Target, an HMA domain-containing protein from the Chryseobacterium group: MNTIIKSGMLFLSIFLFSNFSAQTKTFKAKVEGNCGMCKDRIETVAKSDKNVKSAVWSVSKKTLTVSYDASKTDKKSILKSVAEVGHDNEMFRASNKVYDDLEVCCQYDRPDNSKKLAKNCDPKQVCELK

Starting binder, a 116-residue nanobody: EVQLVESGGGLVQAGGSLRLFCAASGFDLSDYPMAWLRQAPGKRREWVALITLSGRTLYADSVKDRFTISRDNAKNTVSLQMNSLKPEDTAIYFCARNLFFSSSLWGQGTQVTVSS

Computed backbone of the complex, before any changes:
């Protein structure tokens, strides 16, 4: 009497639902600029990231304070966008042409970052600082 | 001489589409962030869209997912595709080099009128 028991392996597919919750973080970063037009430009481009909740740049402190959803954006991408519109900061150097195109009141004294630049930095582009 | 010339404006029904063009002369627009701004009657000029040197695109919340900025470096032009237009999109649209909020390098503007 040969009873063939077919062991059907039931593969239970467990769907792991990952709930990504908003993680509000704040950073402060040095951002170069001189005047109220600089403030308008810096804050507008920082807030253009939909995951930025607030961005305030202090003229006197040259400091950008950003509140953001860290699960969806990061400090590096925000500061890169700020440099793309002409404002050197602690992570990026703006292109020379975009800096030179800033209004005279916005042409801040550029920090000497020559030792921090990658050897192959193209001054026509935004360059990351090491 | 450095110039920006906007075109492609007109009258369109709500829900319709329009494409704006901006021709740059006297400079290579691939060297600069380029922006679209707009000004409705009696209102302040507001930022609409930006394209960066690397081609990253940024939009105001009011136009996000409806408008698309693009750049043609070979033609030295930037364009704005506007879909799902609303009466509140009625404005003069300006092309600008970078984000300037005062009178600076702007074109003459092109009128967009969205009727209900």
């Amino acid at each position: 009497m040969n009873t063939i028991i077919k062991s059907g392996m039931l593969f239970l597919s467990i769907f792991l639902f990952s709930n990504f919750s908003a993680q509000t973080k704040t950073f402060k970063a040095k951002v170069e600029g001189n005047c109220g037009m600089c403030k308008d430009r810096i804050e507008t481009v920082a807030k253009s990231d939909k995951n930025v909740k607030s961005a305030v740049w202090s003229v006197s402190k040259k400091t950008l304070t950003v509140s953001y959803d860290a699960s969806k954006t990061d400090k590096k991408s925000i500061l890169k966008s700020v440099a793309e519109v002409g404002h050197d900061n602690e992570m990026f150097r703006a292109s020379n042409k975009v800096y030179d195109d800033l209004e005279v009141c916005c042409q801040y004294d550029r920090p000497d970052n020559s030792k921090k630049l990658a050897k192959n930095c193209d001054p026509k582009q935004v360059c990351e600082l090491k | 001489e450095v110039q920006l010339v906007e075109s492609g404006g007109g009258l369109v029904q709500a829900g319709g589409s329009l494409r704006l063009f901006c021709a740059a002369s006297g400079f290579d627009l691939s060297d600069y962030p380029m922006a679209w701004l707009r000004q409705a009657p009696g209102k302040r000029r507001e930022w609409v869209a930006l394209i960066t040197l690397s081609g990253r695109t940024l939009y105001a919340d009011s136009v996000k997912d409806r408008f698309t900025i693009s750049r043609d470096n070979a033609k030295n032009t930037v364009s704005l595709q506007m879909n799902s237009l609303k009466p509140e999109d009625t404005a003069i649209y300006f092309c600008a080099r970078n984000l300037f909020f005062s009178s600076s390098l702007w074109g003459q503007g092109t009128q967009v009128t969205v009727s209900s």

The site is mostly helical. One stretch of the target runs from Met37 through Arg41 and Thr44 to Ser48, another from Ser77 through Glu84 and Val85, and a third takes in Lys97, Val98 and Asp101 before a loop carrying Leu102 and Glu103. The nanobody meets it with all three CDRs and some framework. Residues are numbered sequentially along each chain, not by an antibody scheme. All the structures and binding outcomes here are computed, not measured.

I'd call Asp31→Gln neutral for predicted binding. The binder's Asp31, in CDR1, forms a salt bridge with target Lys97. Glutamine keeps the packing against that lysine but gives up the charge pairing, and framework Lys64 comes off target Lys50. The salt bridge seems to be worth little, and the starting design remains the current lead.

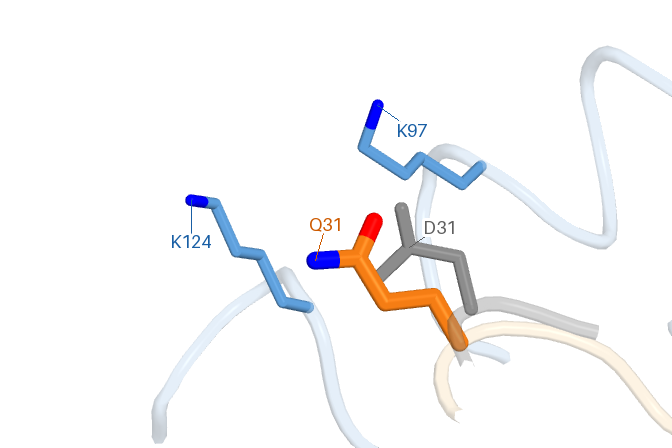
Asp31→Gln beside target Lys97 and Lys124, with the old side chain in gray, the new one in orange and target residues in blue. Here and below, any dashes link polar atoms that lie close in one sampled model; only those that persist from model to model count as bonds in the text.

Versus the current lead, the Leu53→Trp variant is predicted to be a much weaker binder. Leucine at this CDR2 position rests on target Val98, whereas tryptophan lies against Gln125 and Val126 near the target's C-terminus. My inference is that the indole is too large for the space by Val98, and that its new contacts are a poor substitute for a good fit.

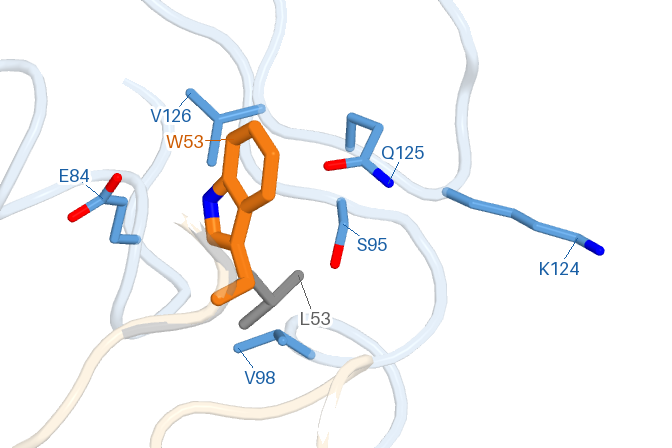
Leu53→Trp with target Glu84, Val98, Gln125 and Val126.

The binder carrying Leu50→Pro falls far below the current lead in modelled binding. Leu50, at the start of CDR2, only grazes target Val45 and Val85, and proline only grazes Thr44, but the whole pose shifts. The binder's Trp47 leaves target Thr44 and Ser48, and its Thr52 leaves Glu84, while Arg56 and Leu99 pick up new contacts. Proline probably distorts the strand that positions these neighbours.

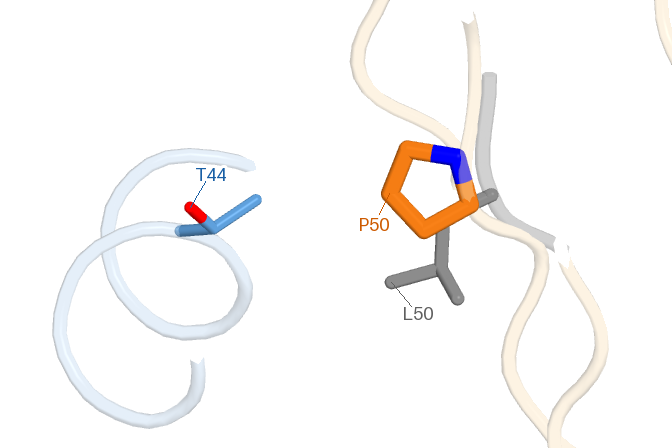
Leu50→Pro near target Thr44, with the old binder laid onto the new pose.

With Phe101→Trp in place, the binder is expected to match the current lead. This CDR3 phenylalanine lies on target Asp40 and Thr44, and tryptophan keeps only the Asp40 contact. There is apparently room for a bigger ring but no reward for it, so phenylalanine stays.

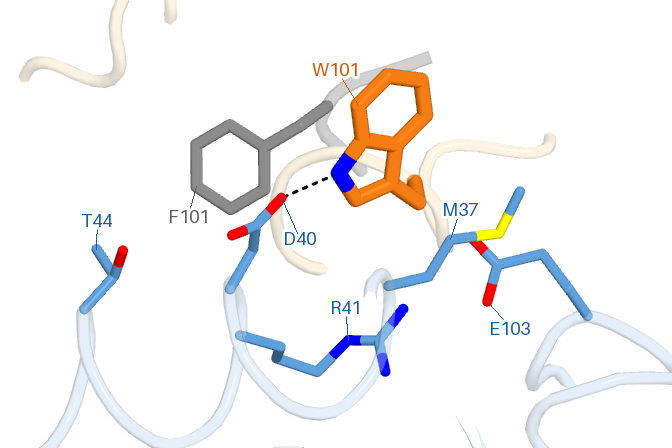
Phe101→Trp with target Met37, Asp40, Arg41 and Thr44.

I'd call Asn98→Ser a heavy loser for predicted binding. Asn98 in CDR3 packs against target Val85 and hydrogen-bonds to its backbone. Serine makes neither contact and merely brushes Arg41 and Glu103. The binder's Leu99 also loses its backbone hydrogen bond to target Arg41, although Phe100 now leans on that arginine. Serine looks too short to anchor the loop as the amide does.

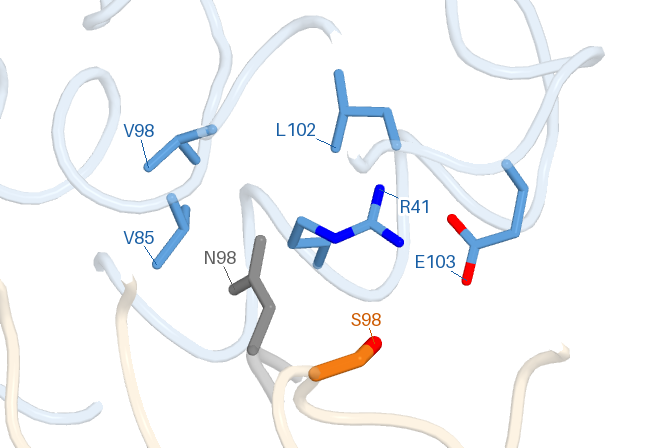
Asn98→Ser with target Arg41, Val85 and Glu103.

Against the current lead, the Phe101→Leu variant is probably an equally good binder, going by the prediction. Leucine gives up the packing on target Asp40 and Thr44 and finds no lasting partner, while the binder's Phe100 settles against Arg41. Either that makes up the difference or the ring at 101 contributes little. The edit is not kept.

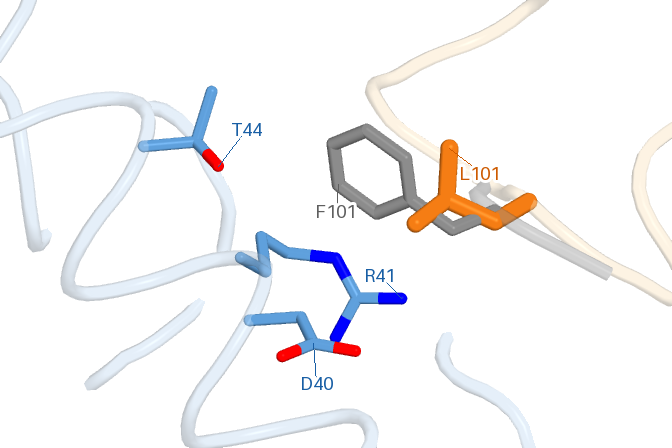
Phe101→Leu with target Asp40, Arg41 and Thr44.

Next is the binder carrying Arg97→Gln, which is computed to underperform the current lead by a wide margin. Arg97 in CDR3 lies against target Asp101 and forms a salt bridge with it, and the shorter, neutral glutamine hardly reaches it. The binder's Tyr32 gains a hydrogen bond to Asp101, and its Arg56 trades the Ser77 backbone for a salt bridge with Glu84, but these evidently don't compensate. This charge pair seems to matter far more than the one in CDR1.

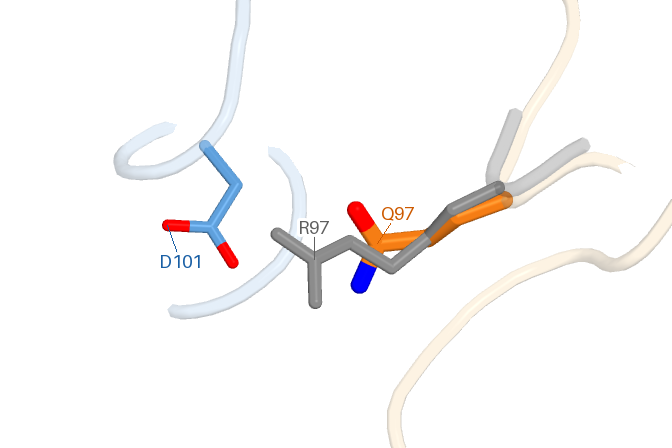
Arg97→Gln opposite target Asp101.

With Leu58→Phe in place, the binder outperforms the current lead in predicted binding. Both side chains at this CDR2 position pack against target Ser48, and framework Lys64 again comes away from target Lys50. That separation also occurs with the neutral Asp31→Gln, so it is unlikely to be the whole reason. The contacts don't settle it, but a flat ring may cover the helix surface better than leucine. This variant becomes the current lead.

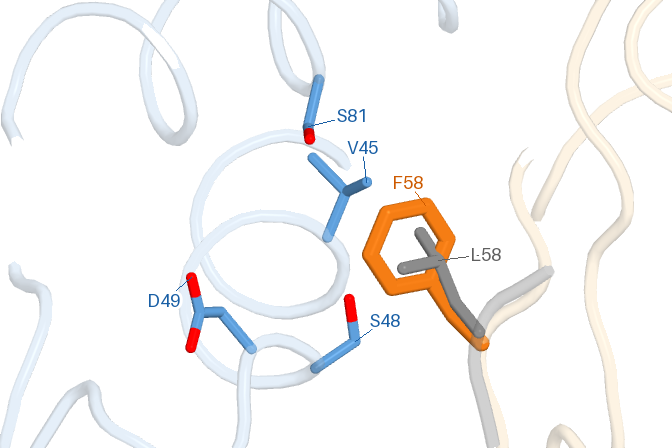
Leu58→Phe with target Val45, Ser48, Asp49 and Ser81.

I'd call Leu99→Pro a large predicted loss for binding. Leu99 in CDR3 packs on target Thr44 and Val45, and its backbone hydrogen-bonds to Arg41. Proline keeps only a glancing contact with Arg41. The binder's Asn98 also lets go of Val85, and Phe100 of Asp40. With no backbone NH and a restricted geometry, proline probably reshapes the loop as well as removing leucine's packing.

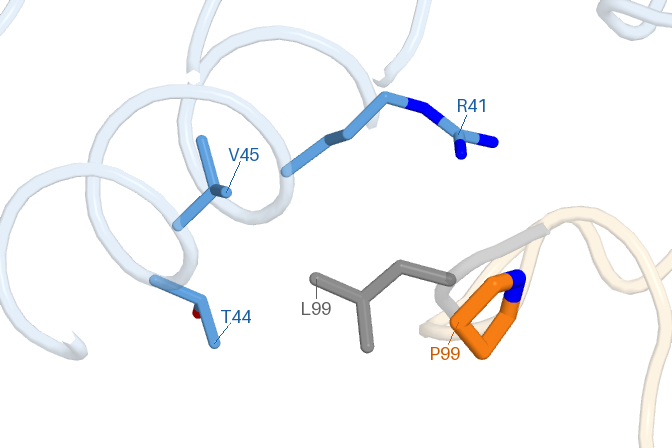
Leu99→Pro with target Arg41, Thr44 and Val45.

Versus the current lead, which now has Phe58, the Asn98→Ser variant is predicted to be much the weaker binder. This time serine finds a hydrogen bond to target Asp101, yet both Val85 contacts go, as does the bond from binder Leu99 to target Arg41. The same losses in two backgrounds suggest that the partner of the hydrogen bond matters more than simply having one.

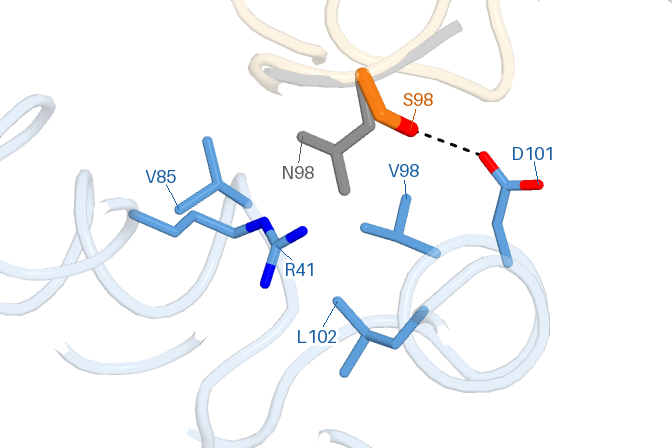
Asn98→Ser with target Arg41, Val85 and Asp101.

The binder carrying Leu99→His is modelled as binding far less well than the current lead. Histidine abandons target Arg41, Thr44 and Val45, packing instead on Glu103 and hydrogen-bonding to it and to the Asp101 backbone. The binder's Phe100 loses Asp40, and Lys64 returns to target Lys50. Proline and histidine both vacate the Thr44 and Val45 surface, which I read as needing a nonpolar side chain that can reach it.

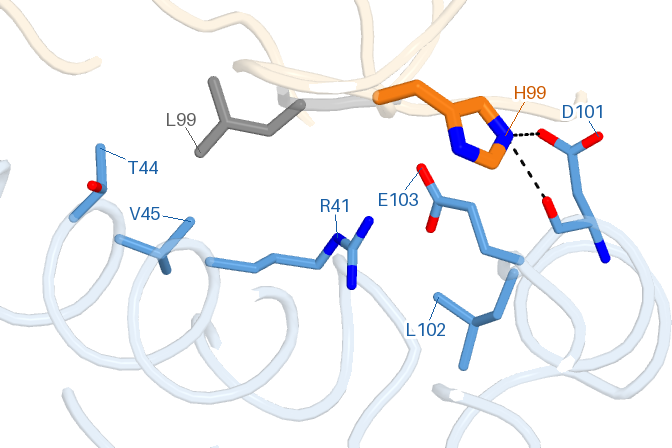
Leu99→His with target Arg41, Thr44, Val45, Asp101 and Glu103.

With Leu53→Pro in place, the binder is predicted to outperform the current lead. Proline exchanges leucine's contact with target Val98 for packing against Glu84. Tryptophan also gives up Val98, so that loss alone can't decide the outcome here. More likely a compact residue fits best, and proline may also steady the CDR2 turn beside Glu84. The current lead now carries Leu58→Phe + Leu53→Pro.

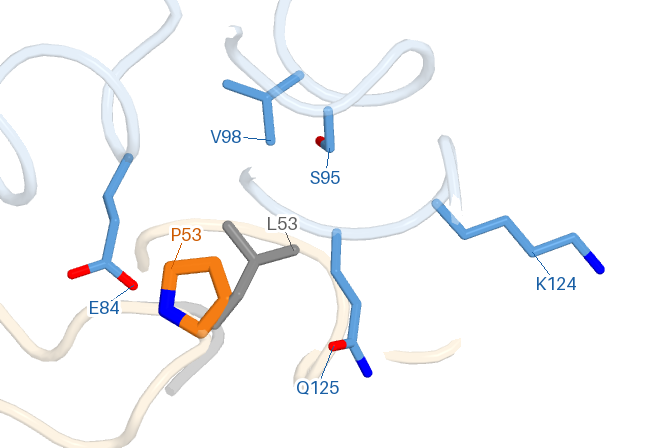
Leu53→Pro with target Glu84, Ser95 and Val98.

I'd call Arg97→Gln, made on this new lead, a severe loser for computed binding. The salt bridge to target Asp101 again dwindles to a faint touch, and this time no other contact changes. That is cleaner evidence that arginine's charge and reach are what count.

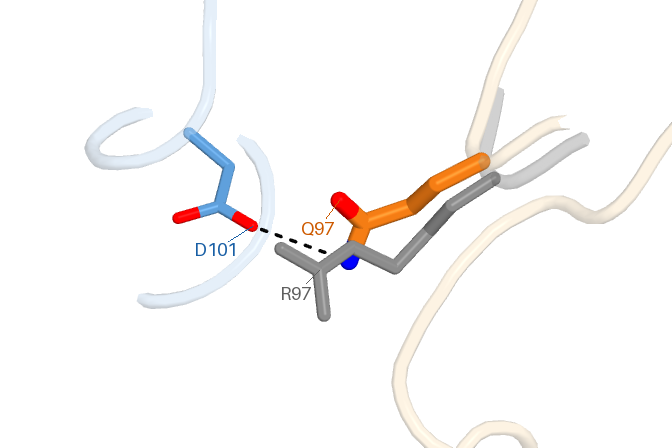
Arg97→Gln beside target Asp101.

Compared with the current lead, the Leu50→Arg variant is expected to bind far more weakly. Where leucine only skims target Val45 and Val85, arginine hydrogen-bonds to the Val45 backbone and to Ser48, on which it also packs. But the binder's Thr52, Pro53 and Ser54 each lose a contact with target Glu84, and Lys64 comes close to the like-charged Lys50. Both replacements at 50 disturb the hold on Glu84, so leucine's job may be to let CDR2 seat properly.

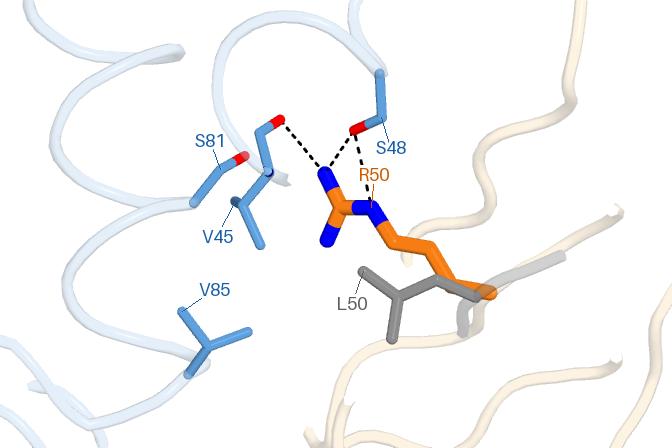
Leu50→Arg with target Val45, Ser48, Ser81 and Val85.

Then comes the binder carrying Arg56→Asn, which matches the current lead in predicted binding. Arg56 in CDR2 hydrogen-bonds to target Ser77 and Ser81, while asparagine just brushes Glu84. The bond from the Leu99 backbone to target Arg41 disappears too. The contacts don't explain this tolerance, but it warns against blaming the earlier CDR3 losses on that backbone bond alone. Arginine stays.

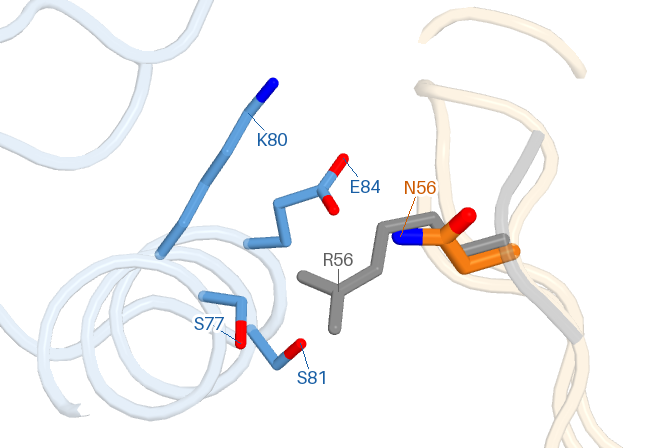
Arg56→Asn with target Ser77, Ser81 and Glu84.

With Phe100→Leu in place, the binder is computed to be on a par with the current lead. The CDR3 ring covers target Asp40, Arg41 and Thr44, whereas leucine keeps only a light touch on Arg41. The binder's Arg97 gains packing on Asp101, which may offset the loss, or this ring may simply be dispensable. The lead is unchanged.

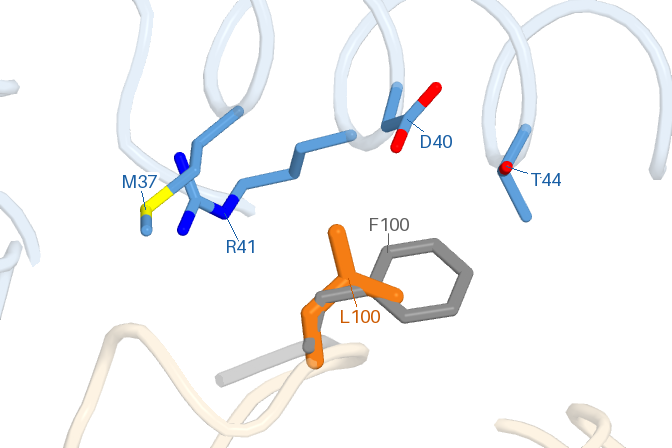
Phe100→Leu with target Asp40, Arg41 and Thr44.

I'd call Phe101→Ser neutral for modelled binding. In the current lead the ring rests on target Met37. Serine makes only fleeting contacts with Met37, Arg41, Asp101 and Glu103, and the binder's Leu99 slips off Thr44. With tryptophan, leucine and serine all tolerated, position 101 looks peripheral, and this edit is not carried forward.

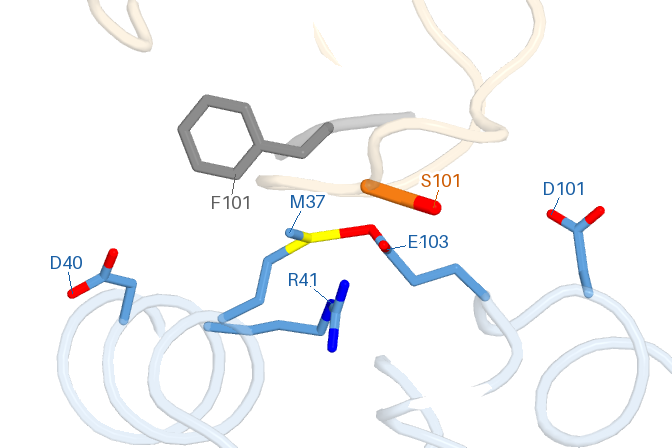
Phe101→Ser with target Met37, Arg41, Asp101 and Glu103.

The best design overall is Leu53→Pro + Leu58→Phe, predicted to bind better than the starting nanobody and with a confidently modelled interface: EVQLVESGGGLVQAGGSLRLFCAASGFDLSDYPMAWLRQAPGKRREWVALITPSGRTFYADSVKDRFTISRDNAKNTVSLQMNSLKPEDTAIYFCARNLFFSSSLWGQGTQVTVSS

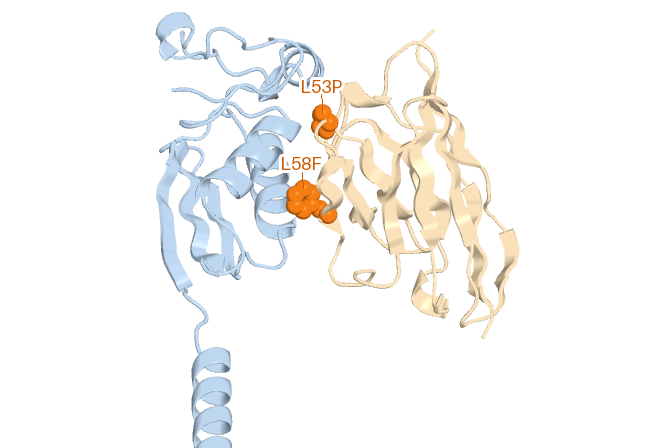
The final complex, with the target in pale blue, the binder in pale orange and the side chains changed from the start as orange spheres.

For this target, the predictions favor a CDR3 anchored by three consecutive residues: a long, positive Arg97 for target Asp101, the Asn98 amide for the Val85 backbone, and a nonpolar Leu99 against the helix around Thr44. In CDR2 they favor leucine at 50 and a compact proline at 53, which joins Thr52 and Ser54 around target Glu84. An aromatic ring is preferred at 58, where the final model has it spanning target Ser48, Asp49 and Ser81.

Binder positions 31, 56, 100 and 101 tolerate the edits tried, at least one at a time. The predictions argue against great bulk at 53, proline or arginine at 50, proline or histidine at 99, and shorter side chains at 97 and 98. New hydrogen bonds do not appear to repay the loss of the hold on target Glu84, Val85 or Asp101.